Nanobody mutations at the integrin alpha-X interface

The target is integrin alpha-X, a subunit of a leukocyte cell-adhesion receptor; the chain used here may be only one domain of it. The binder is a nanobody of 125 residues. Both chains are numbered sequentially from their first residue, so the binder numbers do not follow an antibody scheme.

Target sequence: MKKINFFPRTKSEAMEIANEYIASKDGLAYDMDMSVDEAKANAKIVCKNLTLTVTCDGESPLKLYYKYED
Starting binder sequence: QVQLVESGGGLVQAGGSLRLACIASGRTSGINEVAWFRQAPGKEREFVAAIEWSGGNTYYGESVKGRFTISRDNAKNTVYLQMNRLKPEDTAVYFCAAEKYDEDSGNPYDATVFWGQGTQVTVSS

In silico complex, binder last:
């Protein structure tokens, strides 16, 4: 099973992980108890302070802590 | 669950050294990576160093490369940050964080990052 990296090296790597999380039936949709289409429509990605946060409907189910800006 | 406690912070003159420790206790199985970050007042958090549990790969922020060394004591659940040739701009609260997977979960997104409380490092000129 593929495990995601919560300490990605770069912001770009964090973005790739976040996009996969948003698109996966086992990711955002699962955590928010909604369909994948609903998850994709409501997800937002916020990057600040070397932290990528995926938000959806006022919740923040995923945070990644990247090492480098790029 | 897992708990992280930082120690070793303090006041030191420029050019000096300090050794920080990140001590993991409780449910420590499943730790995959430990990282140090720092934050000075009014500034964004900065990546300092990280060590992977498997393979022992290490990573350093550009501002500390060559001066700081991250290491792990395999006999203890402890990660060290050796800080040499300290500068006033190294002054910050230093936090360790551990990425820990739930070994029983089948969901690849079912992991958590745990944070320590932070330890103050002050470098005077």
């Amino acid at each position: 099973m593929k495990k995601i990296n919560f300490f990605p090296r770069t912001k770009s790597e964090a973005m790739e992980i976040a996009n996969e999380y948003i698109a996966s039936k086992d990711g955002l949709a699962y955590d928010m108890d909604m369909s994948v289409d609903e998850a994709k429509a409501n997800a937002k990605i916020v990057c600040k302070n070397l932290t990528l946060t995926v938000t959806c409907d006022g919740e923040s189910p995923l945070k990644l802590y990247y090492k480098y800006e790029d | 669950q897992v708990q992280l406690v930082e120690s070793g912070g303090g006041l030191v003159q420029a050019g000096g050294s300090l050794r920080l420790a990140c001590i993991a206790s409780g449910r420590t199985s499943g730790i995959n990576e430990v990282a140090w970050f720092r934050q000075a007042p009014g500034k964004e958090r900065e990546f300092v160093a990280a060590i992977e549990w498997s393979g022992g790969n290490t990573y350093y922020g550009e501002s500390v490369k060559g001066r700081f060394t991250i290491s792990r004591d395999n006999a203890k659940n402890t990660v060290y940050l050796q800080m040499n040739r300290l500068k006033p701009e190294d002054t910050a609260v230093y936090f360790c964080a551990a990425e820990k997977y739930d070994e029983d979960s089948g969901n690849p997104y079912d992991a958590t990052v745990f944070w320590g409380q932070g330890t103050q490092v002050t470098v005077s000129s």

All the structures and all the effects on binding described here come from computation; none has been measured in an experiment.

The starting nanobody sits on a patch of the target built largely from its first seven residues, a loop running from Met1 to Phe7, together with Tyr21 on a helix, the loop residues Ser24, Asp26 and Gly27, and the stretch Tyr65 to Tyr68. The patch is greasy and aromatic in places, notably at Phe6, Phe7 and Tyr65, but it also carries positive charge at Lys3 and Lys67. On the binder side, Glu33 in CDR1 lies against target Phe7 and forms a salt bridge with target Lys67, with Ala35 beside it on the same phenylalanine. CDR3 supplies much of the rest. Its Glu99 hydrogen-bonds through its side chain to the backbone of target Phe6, Tyr101 does the same to the backbone of Ile4, and Tyr109 reaches Ile4, Tyr21, Ser24, Asp26 and Gly27. Framework residues Arg45, Phe47 and Tyr60 hold the edge of the patch, around target Asn49, Thr51, Lys67 and Tyr68.

Step 1. The first mutations are A50S in CDR2 with P108W and Y109D in CDR3, made on the starting design, which serves as the first template. The triple variant binds the target about equally, probably. Ser50 grazes target Lys67 just as Ala50 did. Pro108 had rested on target Met1, which Trp108 only brushes. The larger change is at 109, where the tyrosine's five target contacts give way to a slight touch on Met1 by the aspartate. Arg45 also loses its backbone hydrogen bond to target Asn49. These losses would suggest a weaker complex, so the contacts do not explain the even result. The template stays as it was.

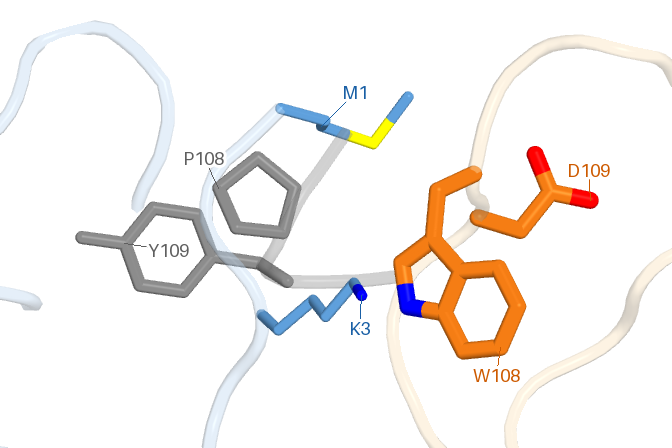
Close-up of P108W and Y109D near target Met1 and Lys3, with the old binder laid onto the new pose; old side chains are gray, new ones orange and target residues blue. Only one of the repeated predictions is pictured each time, with dashes for its possible hydrogen bonds; the discussion ignores those that don't recur across predictions.

Step 2. E33H in CDR1 is combined with P108F and A111I in CDR3. Together they are expected to weaken binding by a wide margin. In the template, Glu33 pairs with target Lys67 and touches Phe7, Pro108 covers Met1, and Ala111 sits against Phe6. The variant has no reliably modelled pose, so its new contacts cannot be read. Histidine lacks glutamate's firm negative charge, which may cost the pairing with Lys67, but the three mutations cannot be separated here. The template is kept.

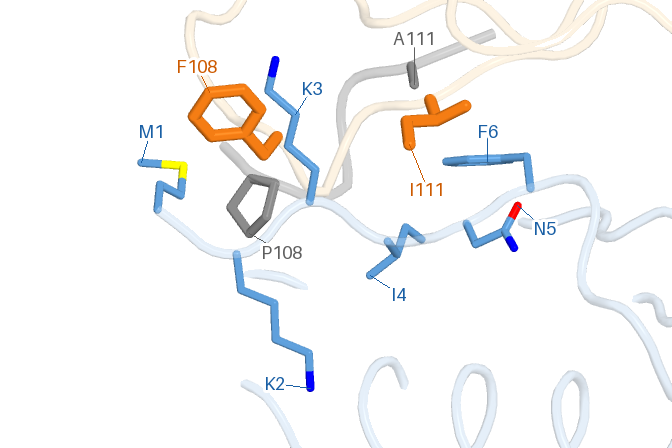
Close-up of P108F and A111I, with the variant laid onto the earlier design's pose and target residues Met1, Lys2, Lys3, Ile4, Asn5 and Phe6 drawn.

Step 3. CDR3 mutation G106K in the binder — predicted to leave binding to the target as is. Gly106 has no steady contact with the target, and the lysine that replaces it merely brushes target Met1. A long, charged side chain that finds no partner probably stays largely in water, which would fit the lack of effect. The template does not change.

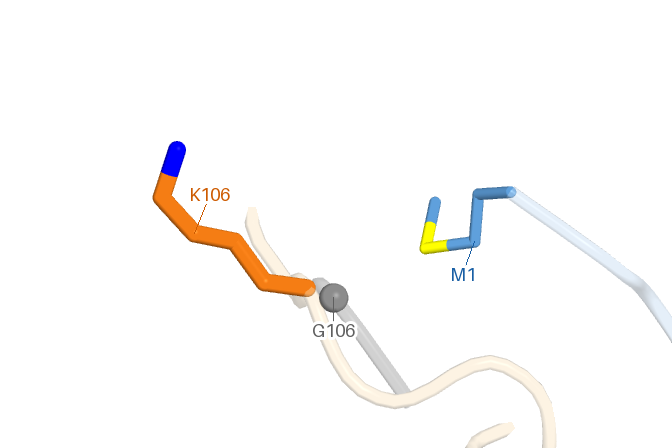
Close-up of G106K with target Met1 drawn.

Step 4. Three CDR3 mutations come together: N107S, Y109F and A111G. The variant binds the target much better, probably. Asn107 had only grazed target Asp26 and Tyr30, whereas Ser107 makes a hydrogen bond to target Lys3 through its backbone. Phe109 keeps all five of the tyrosine's contacts, with Ile4, Tyr21, Ser24, Asp26 and Gly27, but without the polar hydroxyl. Gly111 now just skims Phe6, which Ala111 had covered more fully. Losing a hydroxyl may suit the greasy part of this pocket, though the gain belongs to the trio and cannot be assigned to one member. This variant becomes the new template, carrying Ser107, Phe109 and Gly111 forward.

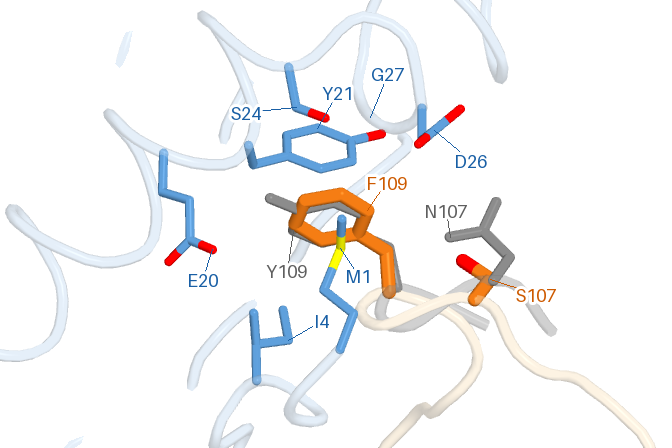
Close-up of Y109F and N107S with target Met1, Ile4, Glu20, Tyr21, Ser24, Asp26 and Gly27 drawn.

Step 5. V113I, near the end of CDR3, is expected to weaken binding. Val113 lies against target Phe6, Phe7 and Tyr65, and the isoleucine touches the same three residues. The list of contacts therefore does not account for the loss. The added bulk may fit less comfortably among these aromatic rings, but that is only an inference from size. Val113 stays in the template.

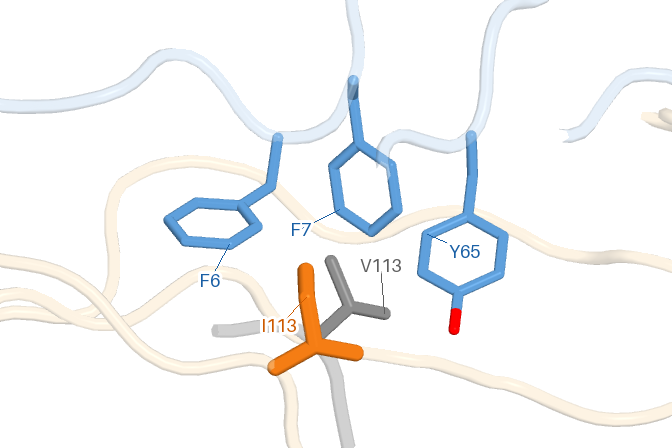
Close-up of V113I with target Phe6, Phe7 and Tyr65 drawn.

Step 6. In E33R, the CDR1 glutamate becomes an arginine. The variant binds the target much worse, probably. Glu33 holds a salt bridge to target Lys67 and leans on Phe7. Arginine reverses the charge, so it would be expected to repel Lys67 instead of pairing with it. No dependable pose emerges for the variant, so the fate of the individual contacts remains unknown. The template keeps Glu33.

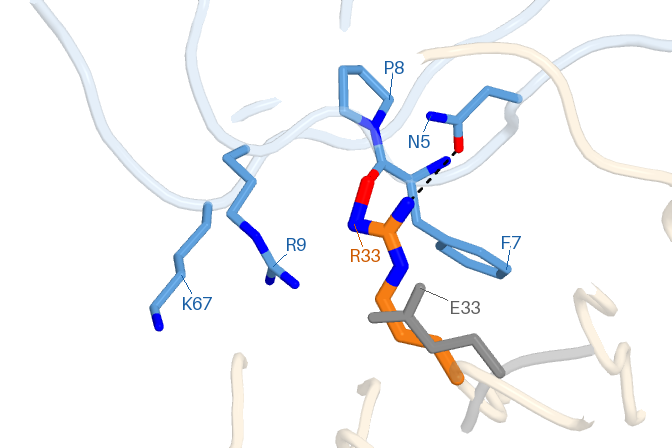
Close-up of E33R with target Asn5, Phe7, Pro8, Arg9 and Lys67 drawn.

Step 7. CDR3 mutation Y101R in the binder — predicted to leave binding to the target as is. Tyr101 lies over target Lys3 and Phe6, and its side chain hydrogen-bonds to the backbone of Ile4. The arginine gives up the contacts with Lys3 and Phe6 but keeps the hydrogen bond to Ile4. Both side chains are long and polar enough to make that bond, and its survival may be why little is lost. The template is retained, with tyrosine at 101.

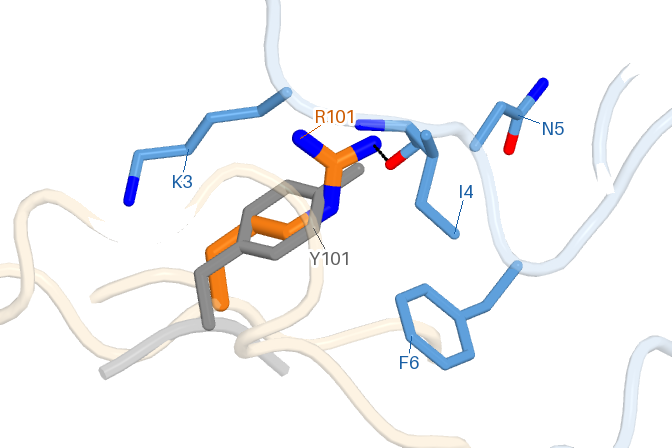
Close-up of Y101R with target Lys3, Ile4, Asn5 and Phe6 drawn.

Step 8. G106K, D110G and G111A are all made in CDR3. The combination is expected to weaken binding severely. Asp110 forms a salt bridge with target Lys3, and glycine, having no side chain, cannot replace it. Lys106 shifts from a faint touch on Lys3 to one on Met1, while Ala111 settles against Phe6. Further away, Phe37 loses Leu50, Tyr101 loses Phe6, and the backbone hydrogen bond from Ser105 to Lys3 disappears. The missing negative charge at 110 is a plausible contributor, but the set does not isolate it. The template is unchanged.

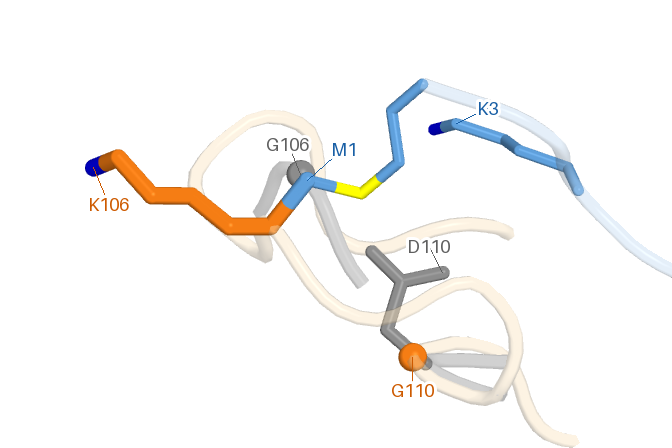
Close-up of G106K and D110G with target Met1 and Lys3 drawn.

Step 9. F109Y, D110G and G111A, again in CDR3, are tested as a set. This variant binds the target much worse, probably. Tyr109 still reaches Ile4, Tyr21 and Gly27, adds Met1, and gains a side-chain hydrogen bond to the backbone of Gly27, but it drops Ser24 and Asp26. Gly110 again leaves target Lys3 without its salt bridge, and Ala111 barely meets Phe6. The backbone hydrogen bonds from Ser105 and Ser107 to Lys3 are also gone, and Pro108 trades Met1 for Tyr30. The loss of negative charge opposite Lys3 may matter here too, although D110G and G111A travel together in both sets. The template stands.

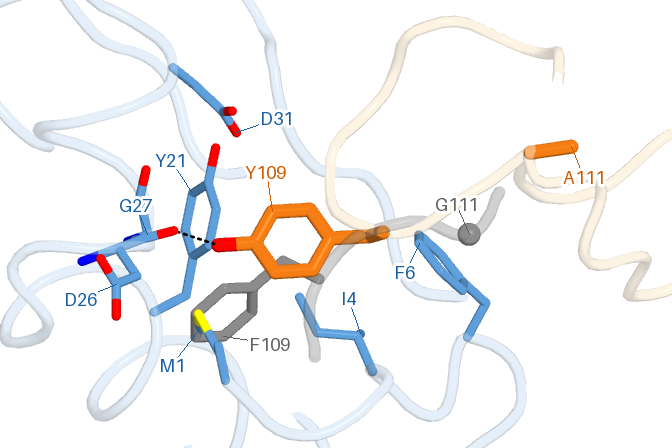
Close-up of F109Y and G111A with target Met1, Ile4, Phe6, Tyr21, Asp26, Gly27 and Asp31 drawn.

Step 10. CDR1 mutation E33Y in the binder — predicted to weaken binding to the target greatly. Glu33 pairs with target Lys67 and touches Phe7. Tyrosine could in principle meet the phenylalanine, but it is neutral and cannot form the salt bridge, which offers a likely reason for the loss. The modelled pose is too uncertain to show where the new ring goes. Glu33 remains in the template.

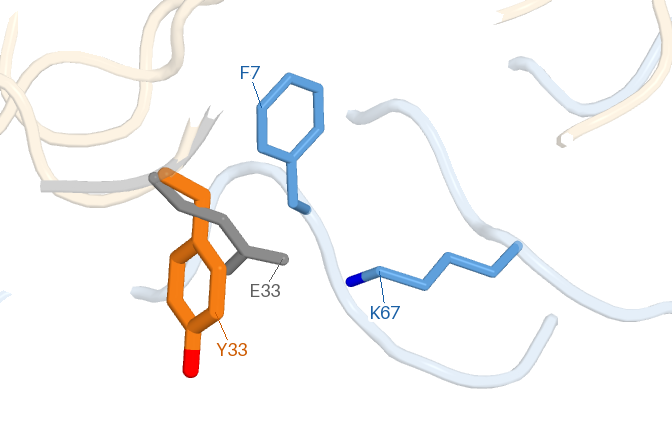
Close-up of E33Y, with the variant laid onto the earlier design's pose and target Phe7 and Lys67 drawn.

Step 11. G111R puts a long, charged side chain in CDR3 where the template has none. It is expected to weaken binding by a large margin. Gly111 only skims target Phe6, whereas Arg111 lies against Lys3, Ile4 and Phe6 and hydrogen-bonds to the backbone of Ile4. Those gains come with losses nearby: Tyr101 gives up both its hydrogen bond to Ile4 and its contact with Phe6, and Phe37 leaves Leu50. The arginine's size probably disturbs neighbors that were already well placed. The template keeps glycine.

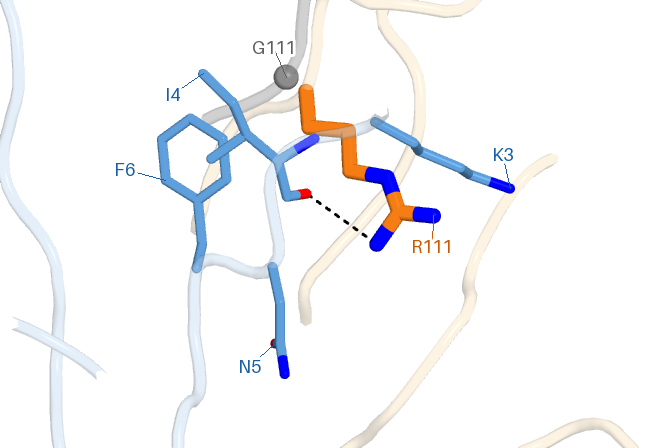
Close-up of G111R with target Lys3, Ile4, Asn5 and Phe6 drawn.

Step 12. Three more CDR3 mutations, G106K, G111V and T112E, are combined. The variant binds the target much worse, probably. Val111 now sits against target Lys3 and Phe6, but Lys106 and Glu112 have no steady contact. Tyr59 gains Lys67, and Asp102 gains a backbone hydrogen bond to Lys3. Against that, Arg45 loses both its backbone and side-chain hydrogen bonds to Asn49, and Phe37 loses Leu50. Bulk at 111 may again be unwelcome, though three changes at once leave this open. The template is not replaced.

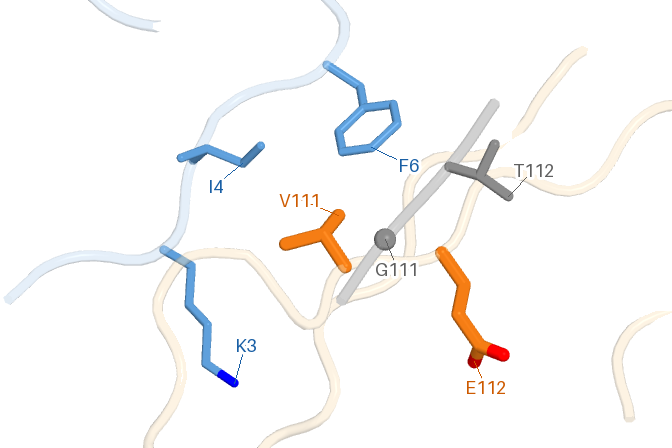
Close-up of G111V and T112E with target Lys3, Ile4 and Phe6 drawn.

Step 13. A97F, E99R and S107L, all in CDR3, are made together. CDR3 triple mutation in the binder — predicted to weaken binding to the target greatly. In the template, Ala97 rests on target Phe7, Glu99 touches Phe6 and Phe7 while its side chain hydrogen-bonds to the backbone of Phe6, and Ser107 holds Lys3 through its backbone. The variant yields no trustworthy pose. Two of the new side chains are much larger than the ones they replace, which may crowd this closely packed region, but no single culprit can be named. The template carries on as before.

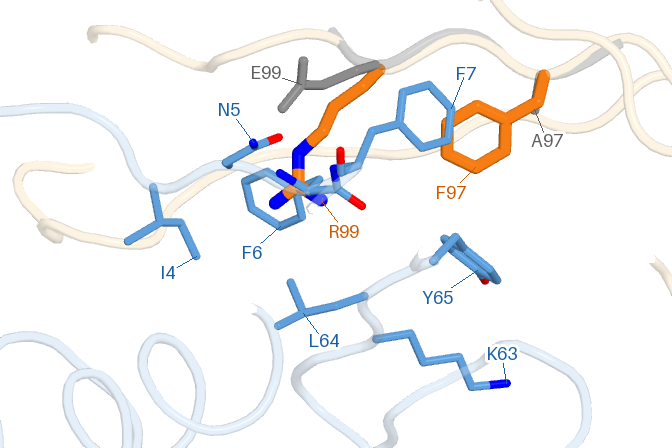
Close-up of E99R and A97F, with the variant laid onto the earlier design's pose and target Ile4, Asn5, Phe6, Phe7, Lys63, Leu64 and Tyr65 drawn.

Step 14. E33M in CDR1 joins P108L and F109M in CDR3. The set is expected to weaken binding severely. Glu33 provides the salt bridge to target Lys67, Pro108 covers Met1 and shares a backbone hydrogen bond with Ile4, and Phe109 fills the pocket from Ile4 to Gly27. Again the model gives no pose firm enough to interpret. Methionine is uncharged and cannot pair with Lys67, a likely part of the problem, but the other two mutations may contribute. The template is unaltered.

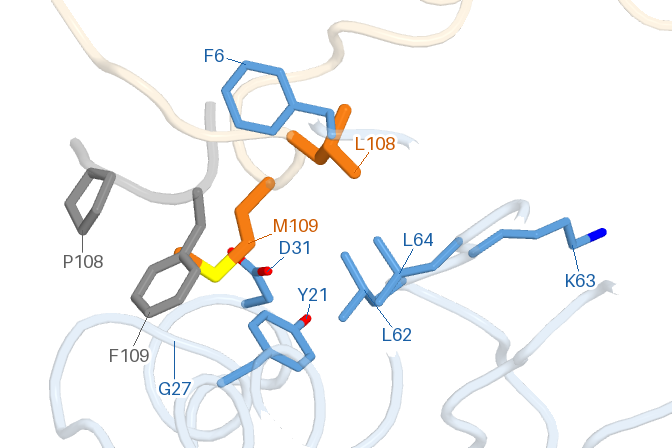
Close-up of F109M and P108L with target Phe6, Tyr21, Gly27, Asp31, Leu62, Lys63 and Leu64 drawn.

Step 15. A97L, D102Q and G106Q are placed in CDR3. The variant binds the target much worse, probably. Yet Leu97 touches target Phe7 as Ala97 did, Gln102 grazes Lys3 as Asp102 did, and Gln106 moves its faint touch from Lys3 to Met1. Arg45 even gains contact with Asn49, and Tyr59 with Lys67. The contacts leave this large loss unexplained, and the set does not show which mutation causes it. The template stays in place.

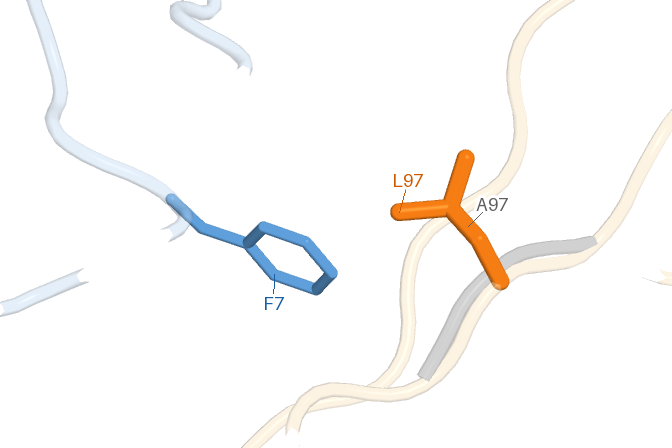
Close-up of A97L with target Phe7 drawn.

Step 16. CDR1 mutation A35V in the binder — predicted to strengthen binding to the target. Both the alanine and the valine lie against target Phe7. Valine is larger and still nonpolar, so it probably covers more of that ring. Elsewhere Phe37 gains Tyr65 and Phe109 gains Met1, while Tyr101 gives up Phe6. Because A35V is the only mutation, the predicted gain can be credited to it. The variant becomes the new template, adding Val35 to Ser107, Phe109 and Gly111.

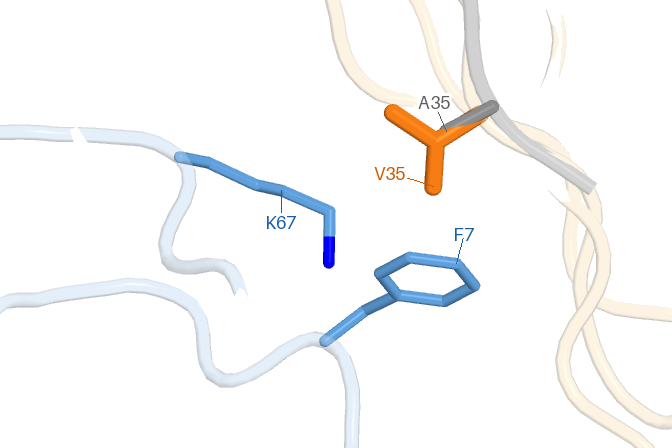
Close-up of A35V with target Phe7 and Lys67 drawn.

Step 17. S105G removes a small polar side chain from CDR3. It is expected to leave binding as is. Ser105 hydrogen-bonds to target Lys3 through its backbone, and Gly105 does the same, so the serine's side chain is probably of little importance here. Around it, Tyr101 gains Phe6 and Phe109 gains Glu20, while Ala50 loses Lys67 and Phe109 loses Met1. The template keeps Ser105.

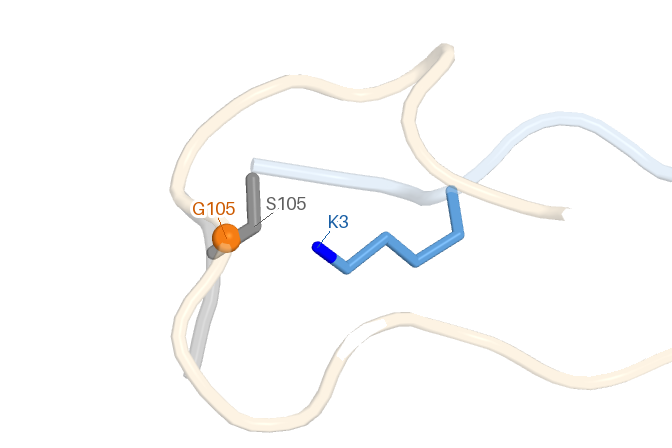
Close-up of S105G with target Lys3 drawn.

The best design overall is therefore the template from step 16, which differs from the starting binder by A35V, N107S, Y109F and A111G. It is predicted to bind far better than the start, and its modelled interface is a confident one.

Final binder sequence: QVQLVESGGGLVQAGGSLRLACIASGRTSGINEVVWFRQAPGKEREFVAAIEWSGGNTYYGESVKGRFTISRDNAKNTVYLQMNRLKPEDTAVYFCAAEKYDEDSGSPFDGTVFWGQGTQVTVSS

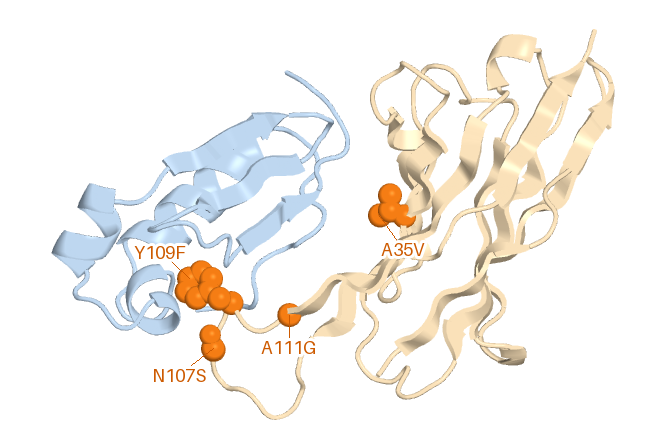
The whole final complex, with the target in pale blue, the binder in pale orange and the side chains that differ from the start shown as orange spheres.

What this target wants, as far as the predictions go, is a negative charge facing Lys67 and compact, nonpolar side chains around its phenylalanines. Position 33 is the clearest case: arginine and tyrosine each fail alone, histidine and methionine fail in company, and only glutamate keeps the salt bridge. At 35, valine is favored over alanine against Phe7. At 113, valine is favored over isoleucine, so extra bulk does not help everywhere on this surface.

In CDR3, phenylalanine at 109 suits the pocket between Ile4 and Gly27, but its benefit was seen only alongside Ser107 and Gly111, and aspartate there was tolerated in the original, weaker setting. Glycine at 111 is the safer choice, since arginine is harmful alone and alanine and valine appear only in losing sets on that template. Asp110, facing Lys3, and Ala97 and Glu99, near Phe6 and Phe7, are worth keeping, though they were changed only in combinations. Positions 101 and 105 are more forgiving: arginine preserves the side-chain bond to Ile4, and glycine preserves the backbone bond to Lys3. Lysine at 106 was neutral alone on the starting design and offers no visible advantage. The predictions favor avoiding positive or neutral replacements opposite Lys67 and large side chains at 111, and they give no support to judging a mutation by how many new contacts it makes.